# Reading an antibody interface on a four-helix bundle

The target is a four-helix bundle protein from Bacteroidota, or possibly one domain of it. Its site spans helical stretches near both ends of the sequence, along with neighboring loop residues.

Target sequence: MASIECVEDLQVWQLARDLSFYVKKLTLKGPFLKHFKFSSQITSAAGSTMDNVAEGFERDGNKEFINFLNIAKGSNGEVRSQSYRALDWNYISAEEHEKVLVLTEKLKFKLQGLIRTLKNSGGKGYK

Starting antibody Fv: VH: QVQLVQSGAEVKKPGSSVKVSCKASGGDLSFDFIHWVRQAPGQGLEWMGEILLGSGAADYNQRFKGRVTITADESTSTAYMELSSLRSEDTAVYYCARSPAFGKPGYLDIWGQGTLVTVSS VL: DIVMTQTPLSLSVTPGQPASISCRSSQSLSEFSPNGQIHWYLQKPGQSPQLLIYETSNRASGVPDRFSGSGSGTDFTLKISRVEAEDVGVYYCMQDVLNPITFGQGTKLEIK

Predicted starting complex, target first:
């Protein structure tokens, strides 16, 4: 692999972008849209996943990157939790909820793996 | 240049297990995912799961959950795929392939040579 | 699971003539990703698959410009402008937008 030069090259950022995209699409339908406060909260949590990966990438050092990746992982968990409420309130179907579970699980897996690898790399800056 | 070299062909009886290895060489692959993909005779490709080589974190196609275990030995840059409770329909060529964590997700740009596993009574 | 369906399943082409392979997803890939992209692989006889086209239209390193990819949503196409003898093999499309990763069933290309 050639050197990493920008945040768009990060797999975890791309996955967070997909999650944000899908969550936003879900919030644009019917009663979900009308519950503005909740739709704003879940959209913001999904966006925070994406934004914290980017912020961690732009800061120097593995410790900073790990810190922001952990925050992104927390925001991803928040989206997953909120999706159960969306399901319970009939804002999304069981099929739509399953898609959120698949997306959030994939992102969690990749974030956890990346965090562990950065910790194992011995404290040198990223790269 | 990165290479993935797999262990040799195996013949197994139904009900047993097989463990296939995939050794990465020619670079530091600790930030790369190793995927396992199988191909039954005359059939297409089927994704089984993946592992991040540097951490040992693995994820599975739910179809194989409970029968497949994917592991890694970071010190030797080697990934392993173990499939248990083998049946005749598990006869296939098993490939490993790489996807970088720090690049566009999902494309498998480097493949191992494949390992034929034959399950017969 | 997202099912990827290729047509045709088999293709016999006179050297120098064009070829076209279609890949259709069971759900729109743009539903889950703003890019909604797929990848194409070629498995030559007796060999492992090799990456041909990534993200719908980008040729992998070393792939001749007679190969091109296009499409969006549910419908994707691989085109070969002039088929050559070394193009023989099985072509697979693949999506990685939503787990599990899934492949098309393959299109066998032969020279007549």
């Amino acid at each position: 692999m050639a050197s990493i030069e920008c945040v768009e090259d990060l797999q975890v950022w791309q996955l967070a972008r997909d999650l944000s995209f899908y969550v936003k699409k879900l919030t644009l339908k019917g009663p979900f849209l009308k519950h503005f406060k909740f739709s704003s909260q879940i959209t913001s949590a999904a966006g925070s996943t994406m934004d914290n990966v980017a912020e961690g990438f732009e800061r120097d050092g593995n410790k900073e990157f790990i810190n922001f990746l952990n925050i992104a992982k927390g925001s991803n968990g928040e989206v997953r939790s909120q999706s159960y409420r969306a399901l319970d309130w009939n804002y999304i179907s069981a099929e739509e909820h399953e898609k959120v579970l698949v997306l959030t699980e994939k992102l969690k897996f990749k974030l956890q793996g990346l965090i562990r690898t950065l910790k194992n790399s011995g404290g040198k800056g990223y790269k | 240049q990165v290479q993935l070299v797999q262990s040799g062909a195996e013949v197994k009886k139904p009900g047993s297990s097989v463990k296939v290895s995939c050794k990465a060489s020619g670079g530091d692959l600790s930030f790369d995912f190793i995927h396992w993909v199988r191909q039954a005779p005359g059939q297409g490709l089927e994704w089984m799961g993946e592992i991040l080589l540097g951490s040992g974190a693995a994820d599975y196609n739910q179809r194989f959950k409970g029968r497949v275990t994917i592991t890694a030995d970071e010190s030797t840059s080697t990934a392993y795929m173990e499939l248990s409770s083998l049946r005749s329909e598990d006869t296939a060529v098993y490939y490993c392939a790489r996807s970088p964590a720090f690049g566009k997700p999902g494309y498998l740009d480097i493949w191992g040579q494949g390992t034929l596993v034959t399950v017969s009574s | 699971d997202i099912v990827m369906t290729q047509t045709p399943l088999s293709l016999s082409v006179t050297p120098g003539q064009p070829a076209s392979i279609s890949c259709r997803s069971s759900q729109s890939l743009s539903e889950f990703s703003p890019n909604g992209q797929i990848h194409w692989y070629l498995q030559k006889p007796g060999q492992s698959p090799q990456l041909l086209i990534y993200e719908t239209s980008n040729r992998a390193s070393g792939v001749p410009d007679r190969f091109s990819g296009s499409g969006s949503g549910t419908d994707f196409t691989l085109k070969i402008s002039r088929v050559e003898a070394e193009d023989v093999g099985v072509y697979y499309c693949m999506q990685d937008v939503l787990n599990p990763i899934t492949f098309g069933q393959g299109t066998k290309l032969e020279i007549k």

Every complex here is modeled and every binding outcome predicted, not measured. Numbering runs sequentially along each chain and follows no antibody scheme. Each design is built from, and compared with, the best so far, which we call the working design.

## The first light-chain loop and target D18

Is the light-chain S33M variant predicted to be the better binder? No, it is predicted to be far worse. The serine in CDR-L1 hydrogen-bonds to target D18, a role that methionine cannot fill. That may be the cause, but the variant cannot be placed reliably on the target, so its contacts are unknown.

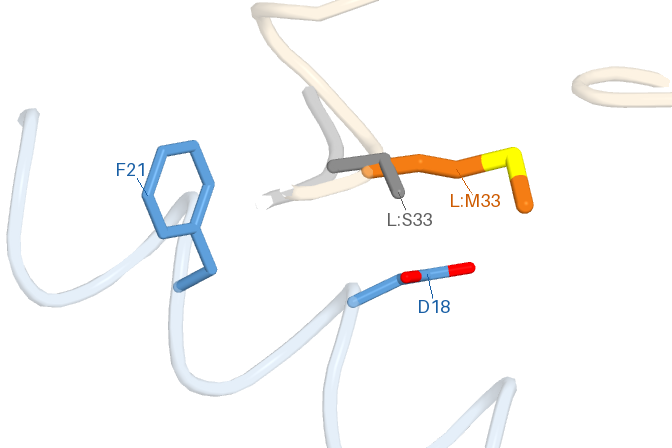
Light-chain S33M beside target D18 and F21, with the old side chain gray, the new one orange and target residues blue. Dashes in these pictures mark polar contacts in a single prediction; the text counts only contacts that most of the models share.

What is light-chain S33T likely to do to binding? Likely diminish it greatly. Again there is no trustworthy model of the complex. Threonine keeps a hydroxyl that could reach target D18, which suggests that serine's small, unbranched shape matters too. We keep the starting design.

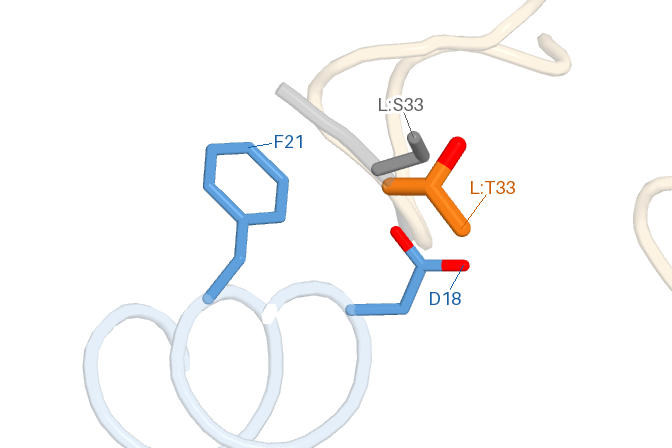
Light-chain S33T beside target D18 and F21.

## The heavy chain around target F109 and R116

Does predicted binding survive heavy-chain A57D intact? Yes, and it improves greatly. Alanine in CDR-H2 rests against target F109. Aspartate keeps that contact and also reaches target R116, forming a salt bridge. This charge pairing probably explains the gain, which comes even though light-chain Q27 loses its hydrogen bond to target K99. A57D enters the working design.

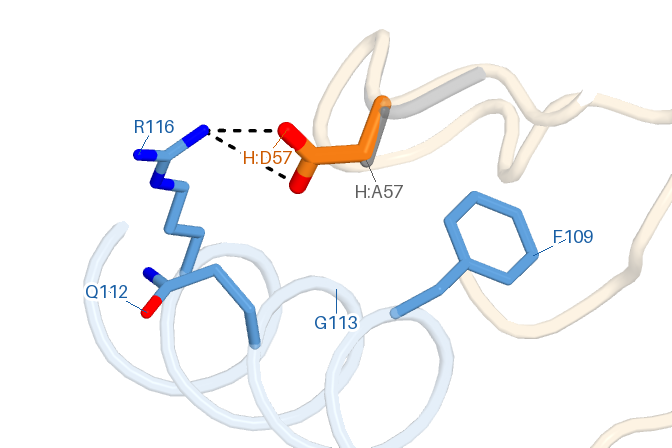
Heavy-chain A57D with target F109, Q112, G113 and R116.

Is modeled binding worse or better with heavy-chain D57N, S99R, G103N and G106N together? Far worse. N57 still lies against target F109 but, being neutral, gives up the salt bridge to R116. In CDR-H3, the hydrogen bonds from S99 and the P100 backbone to target Q11 disappear, as does the backbone bond from G103 to target D9. The new N106 only grazes the target. Either loop could be responsible, and we keep none of these replacements.

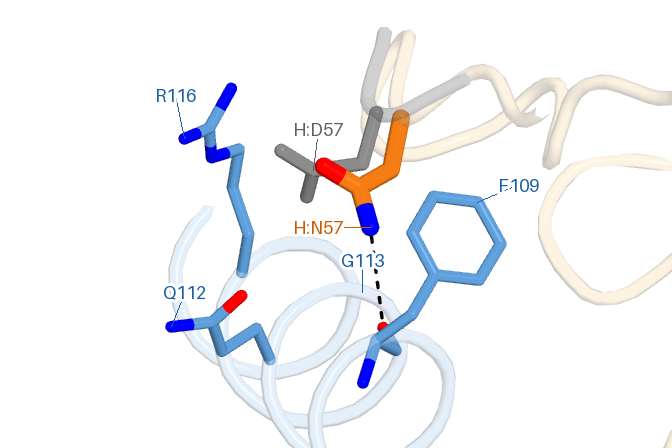
Heavy-chain D57N with target F109, Q112, G113 and R116.

Is the heavy-chain D57Y variant predicted to bind better? No, worse. Tyrosine spreads across target F109, Q112 and R116, but it cannot form a salt bridge. Charge appears to be worth more here than added surface, so aspartate stays.

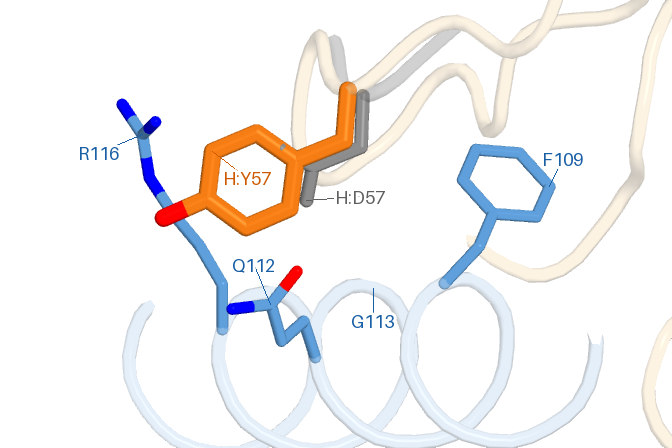
Heavy-chain D57Y with target F109, Q112, G113 and R116.

## The light chain near target Y22 and K25

What is light-chain E31H likely to do to binding? Likely little or nothing. Glutamate in CDR-L1 only brushes target F21, Y22 and K25, whereas histidine settles against Y22 and K25. The closer contact brings no evident benefit, and the working design keeps glutamate.

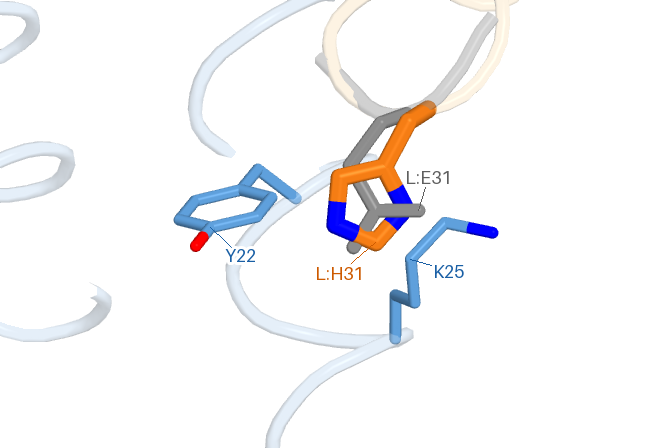
Light-chain E31H beside target Y22 and K25.

## The third heavy-chain loop and the target's N-terminal stretch

Does computed binding survive heavy-chain G103R intact? Yes, essentially intact. Glycine's backbone hydrogen bond to target D9 goes, and arginine merely skims the surface. Heavy-chain S55 loses its bond to target T117, and heavy-chain S99 and P100 lose theirs to target Q11. In exchange, the backbones of heavy-chain F102 and K104 pair with target Q11 and D9, respectively. The loop seems to find a comparable arrangement, and we keep glycine.

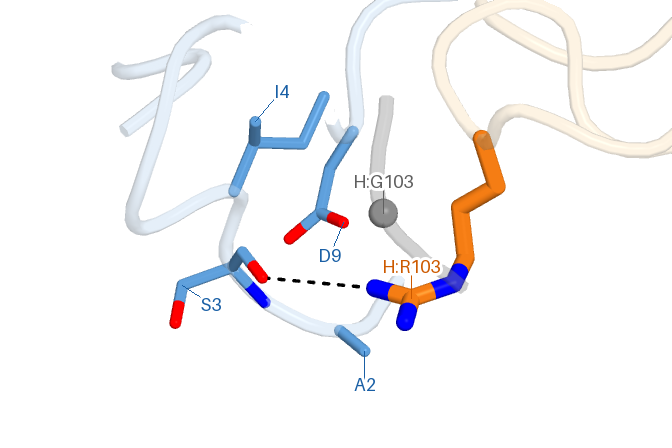
Heavy-chain G103R near target A2, S3, I4 and D9.

Is binding expected to be worse or better with heavy-chain K104P? Better. Lysine makes only glancing contact with target D9, and proline is just as loosely placed by Q11 and Q14. Farther away, target K106 trades a hydrogen bond with the light-chain D96 backbone for salt bridges with heavy-chain E50 and D59. Proline restricts the backbone and may steady the loop, though its own contacts do not explain the gain. K104P joins the working design.

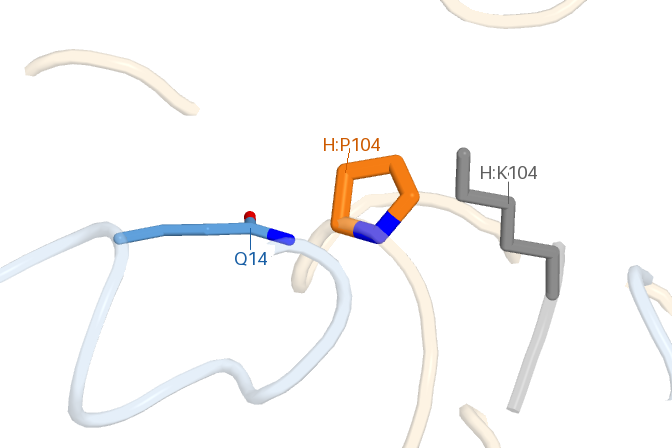
Heavy-chain K104P near target Q14, with the old binder laid onto the new pose.

## Both chains across the helical face

Is the design with heavy-chain F102I and P105N plus light-chain F32I and Y54E predicted to be the better binder? No, it is predicted to be comparable. Heavy-chain I102 keeps the phenylalanine's contacts with target L10 and Y126, exchanging D9 and F57 for I4. Light-chain position 32 shifts from target Y22 and K99 to L103. Heavy-chain N105 loses proline's contact with target Q11, and light-chain framework position 54 has no lasting contact either way. Both isoleucines find nonpolar partners, which may offset the losses. The working design stands.

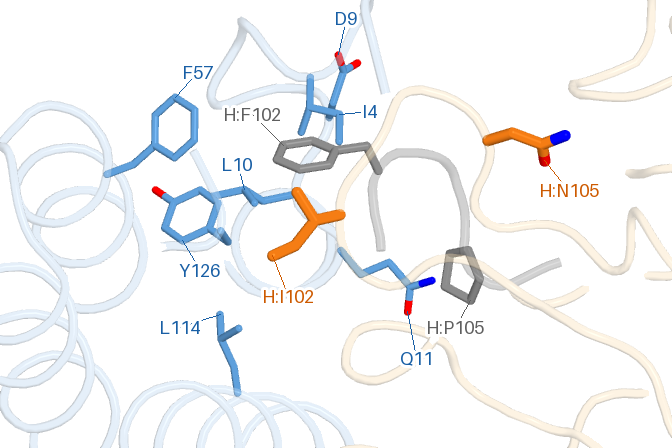
Heavy-chain F102I and P105N with target I4, D9, L10, Q11, F57, L114 and Y126.

What are heavy-chain F33Q and P100Q plus light-chain S33R and L98E likely to do to binding? Likely diminish it sharply. Heavy-chain Q33 hydrogen-bonds to target Q11 and K110, while light-chain R33 and E98 form salt bridges with target D18 and K99, respectively. But consider what goes: the aromatic ring against target F109, the leucine against V102 and L103, a backbone bond to Q11 and the salt bridges to K106. The new polar pairs apparently cannot repay these losses, though no single replacement can be blamed. None is kept.

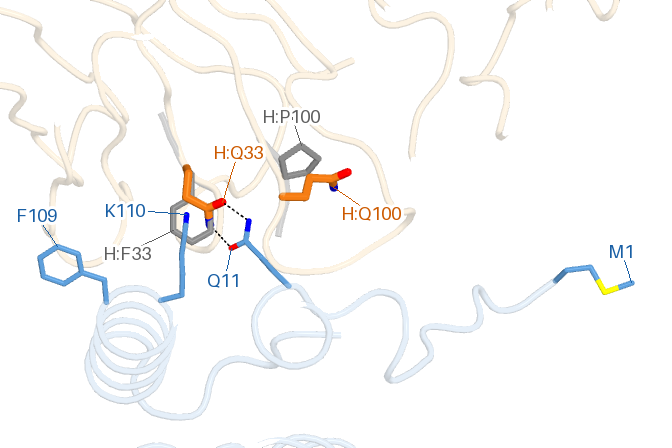
Heavy-chain F33Q and P100Q with target M1, Q11, F109 and K110.

Does predicted binding survive heavy-chain F33Q combined with light-chain S30Y, E31Y and N35D? No, it weakens greatly. Both tyrosines lie against target K25, and light-chain D35 gains a salt bridge to target R17. Yet heavy-chain position 33 again lets go of target F109, and the salt bridges to target K106 again vanish. Two large declines sharing F33Q cast suspicion on it, although neither isolates it. We set this design aside.

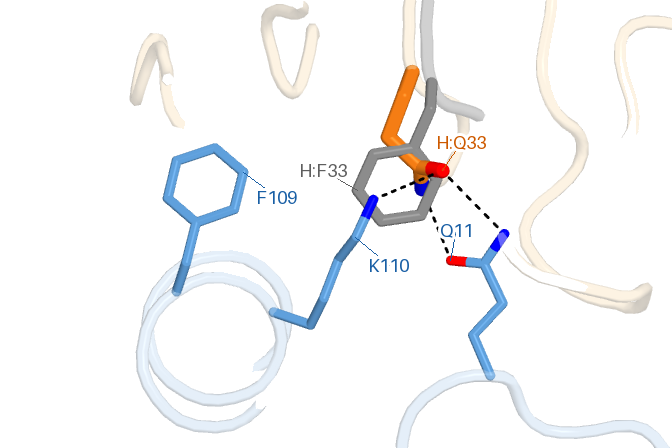
Heavy-chain F33Q with target Q11, F109 and K110.

Is modeled binding worse or better with heavy-chain S30R, P100N and P105S plus light-chain F32I? Better. In CDR-H1, serine hardly reaches target T117, while the longer arginine hydrogen-bonds to target S121 and the G125 backbone and lies along K124 despite their like charges. Heavy-chain N100 trades a backbone bond with target Q11 for contact with M1, and heavy-chain S105 loosens from Q11. Light-chain I32 again moves to target L103.

Target K106 also returns from its salt bridges to the light-chain D96 backbone, so those bridges seem dispensable. Arginine's reach is a plausible source of the gain, but the credit belongs to the group, and all four replacements enter the working design.

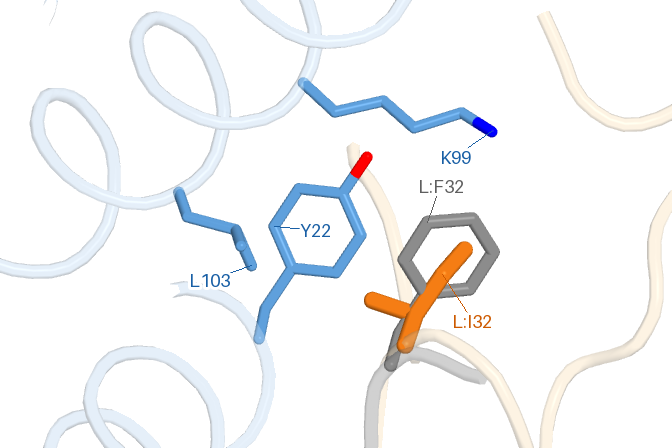
Light-chain F32I with target Y22, K99 and L103.

## The target's C-terminal helix and its surroundings

Is the design with heavy-chain D28T, L52F and A101L plus light-chain N58K predicted to bind better? No, worse. Heavy-chain F52 adds contact with target T117, and heavy-chain L101 with target L114, while the other two new residues stay largely clear of the target. Meanwhile heavy-chain R30 loses its hold on target S121 and K124. The added bulk may displace that arginine, and the working design stays as it is.

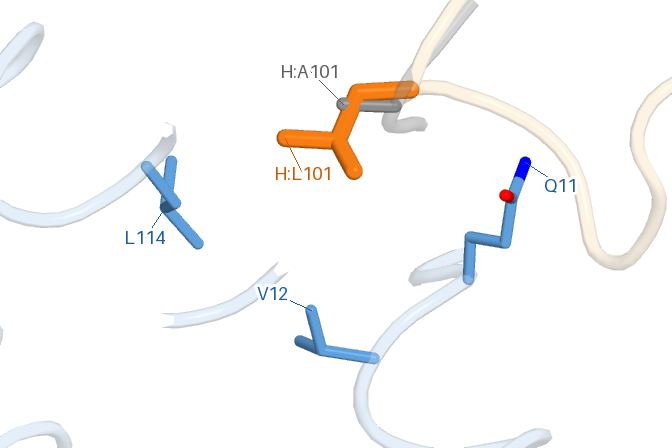
Heavy-chain A101L with target Q11, V12 and L114.

What is heavy-chain E50N likely to do to binding? Likely diminish it. Glutamate in CDR-H2 lies against target F109 and forms a salt bridge with K110. The shorter, neutral asparagine scarcely reaches either, so length and charge may both count. We keep glutamate.

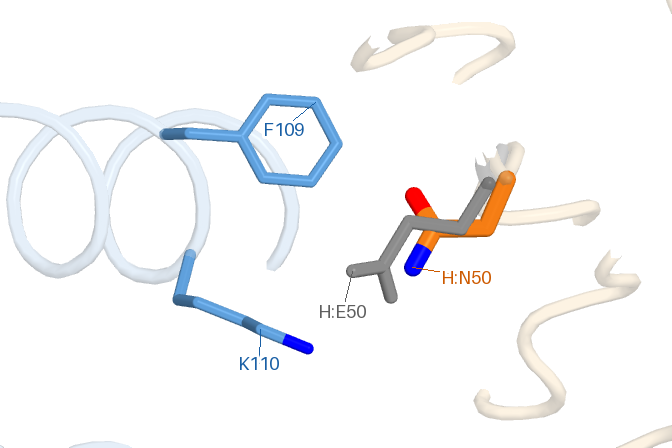
Heavy-chain E50N beside target F109 and K110.

Does computed binding survive heavy-chain F31M, D59L and G106Q plus light-chain P34M intact? No, it weakens. Heavy-chain F31 covers target L114, T117, L118 and Y126, but methionine retains only T117. Light-chain M34 keeps target F21 and loses R17 and D18, and heavy-chain R30 loses its hydrogen bonds. Heavy-chain L59 and Q106 both gain contact with target K106, apparently too little to compensate. These replacements are not carried forward.

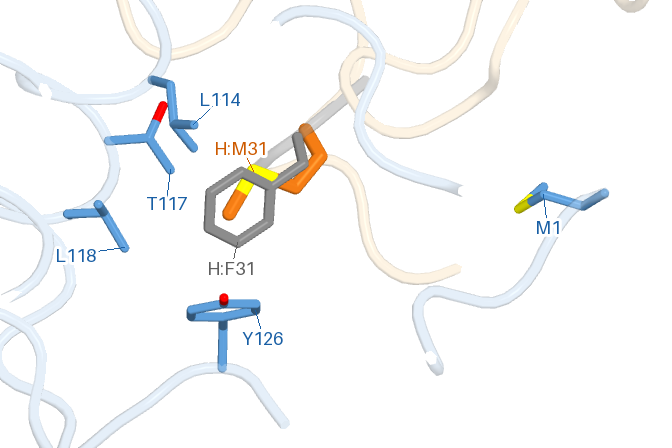
Heavy-chain F31M with target M1, L114, T117, L118 and Y126.

Is predicted binding worse or better with heavy-chain D57E? Neither; it is about the same. Glutamate preserves the salt bridge to target R116 and the contacts with F109 and G113, and adds Q112. This fits the idea that negative charge matters more here than exact length. Aspartate stays.

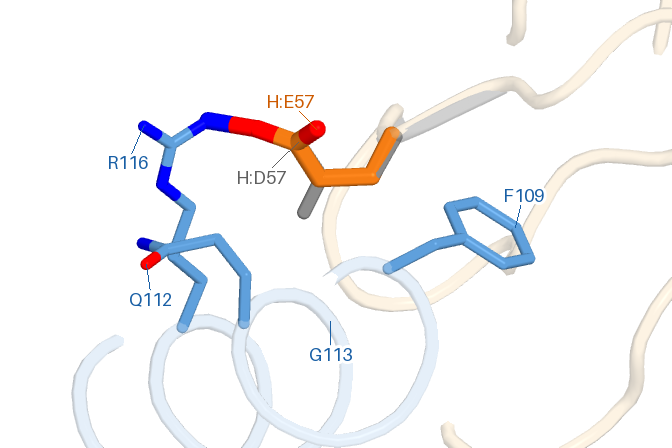
Heavy-chain D57E with target F109, Q112, G113 and R116.

## The whole interface

The best design overall carries heavy-chain S30R, A57D, P100N, K104P and P105S with light-chain F32I. It is predicted to bind far better than the start, and its interface is modeled with confidence.

Its sequence: VH: QVQLVQSGAEVKKPGSSVKVSCKASGGDLRFDFIHWVRQAPGQGLEWMGEILLGSGDADYNQRFKGRVTITADESTSTAYMELSSLRSEDTAVYYCARSNAFGPSGYLDIWGQGTLVTVSS VL: DIVMTQTPLSLSVTPGQPASISCRSSQSLSEISPNGQIHWYLQKPGQSPQLLIYETSNRASGVPDRFSGSGSGTDFTLKISRVEAEDVGVYYCMQDVLNPITFGQGTKLEIK

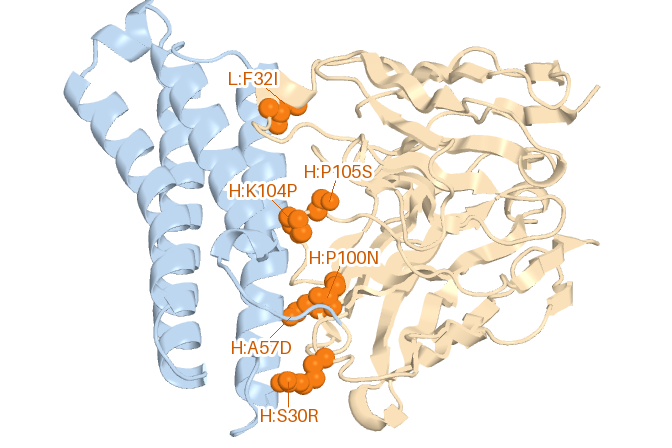
The final complex, with the target pale blue, the binder pale orange and side chains that differ from the start shown as orange spheres.

So what does this target want from a binder? The predictions most clearly favor an acidic residue at heavy-chain 57 facing target R116, glutamate at heavy-chain 50 facing target K110, and serine at light-chain 33 facing target D18. They also favor proline at heavy-chain 104, in a loop whose backbone pairs with target D9 and Q11.

Less directly, from grouped replacements, they favor nonpolar cover for the helices: heavy-chain F33 on target F109, heavy-chain F31 on target L114 and L118, and light-chain L98 on target V102 and L103. Heavy-chain 102 appears to accept phenylalanine or isoleucine, and arginine at heavy-chain 30 may help by reaching the target's tail.

The predictions argue against neutralizing the acids at heavy-chain 50 and 57, enlarging light-chain S33, or giving up nonpolar packing for extra polar bonds.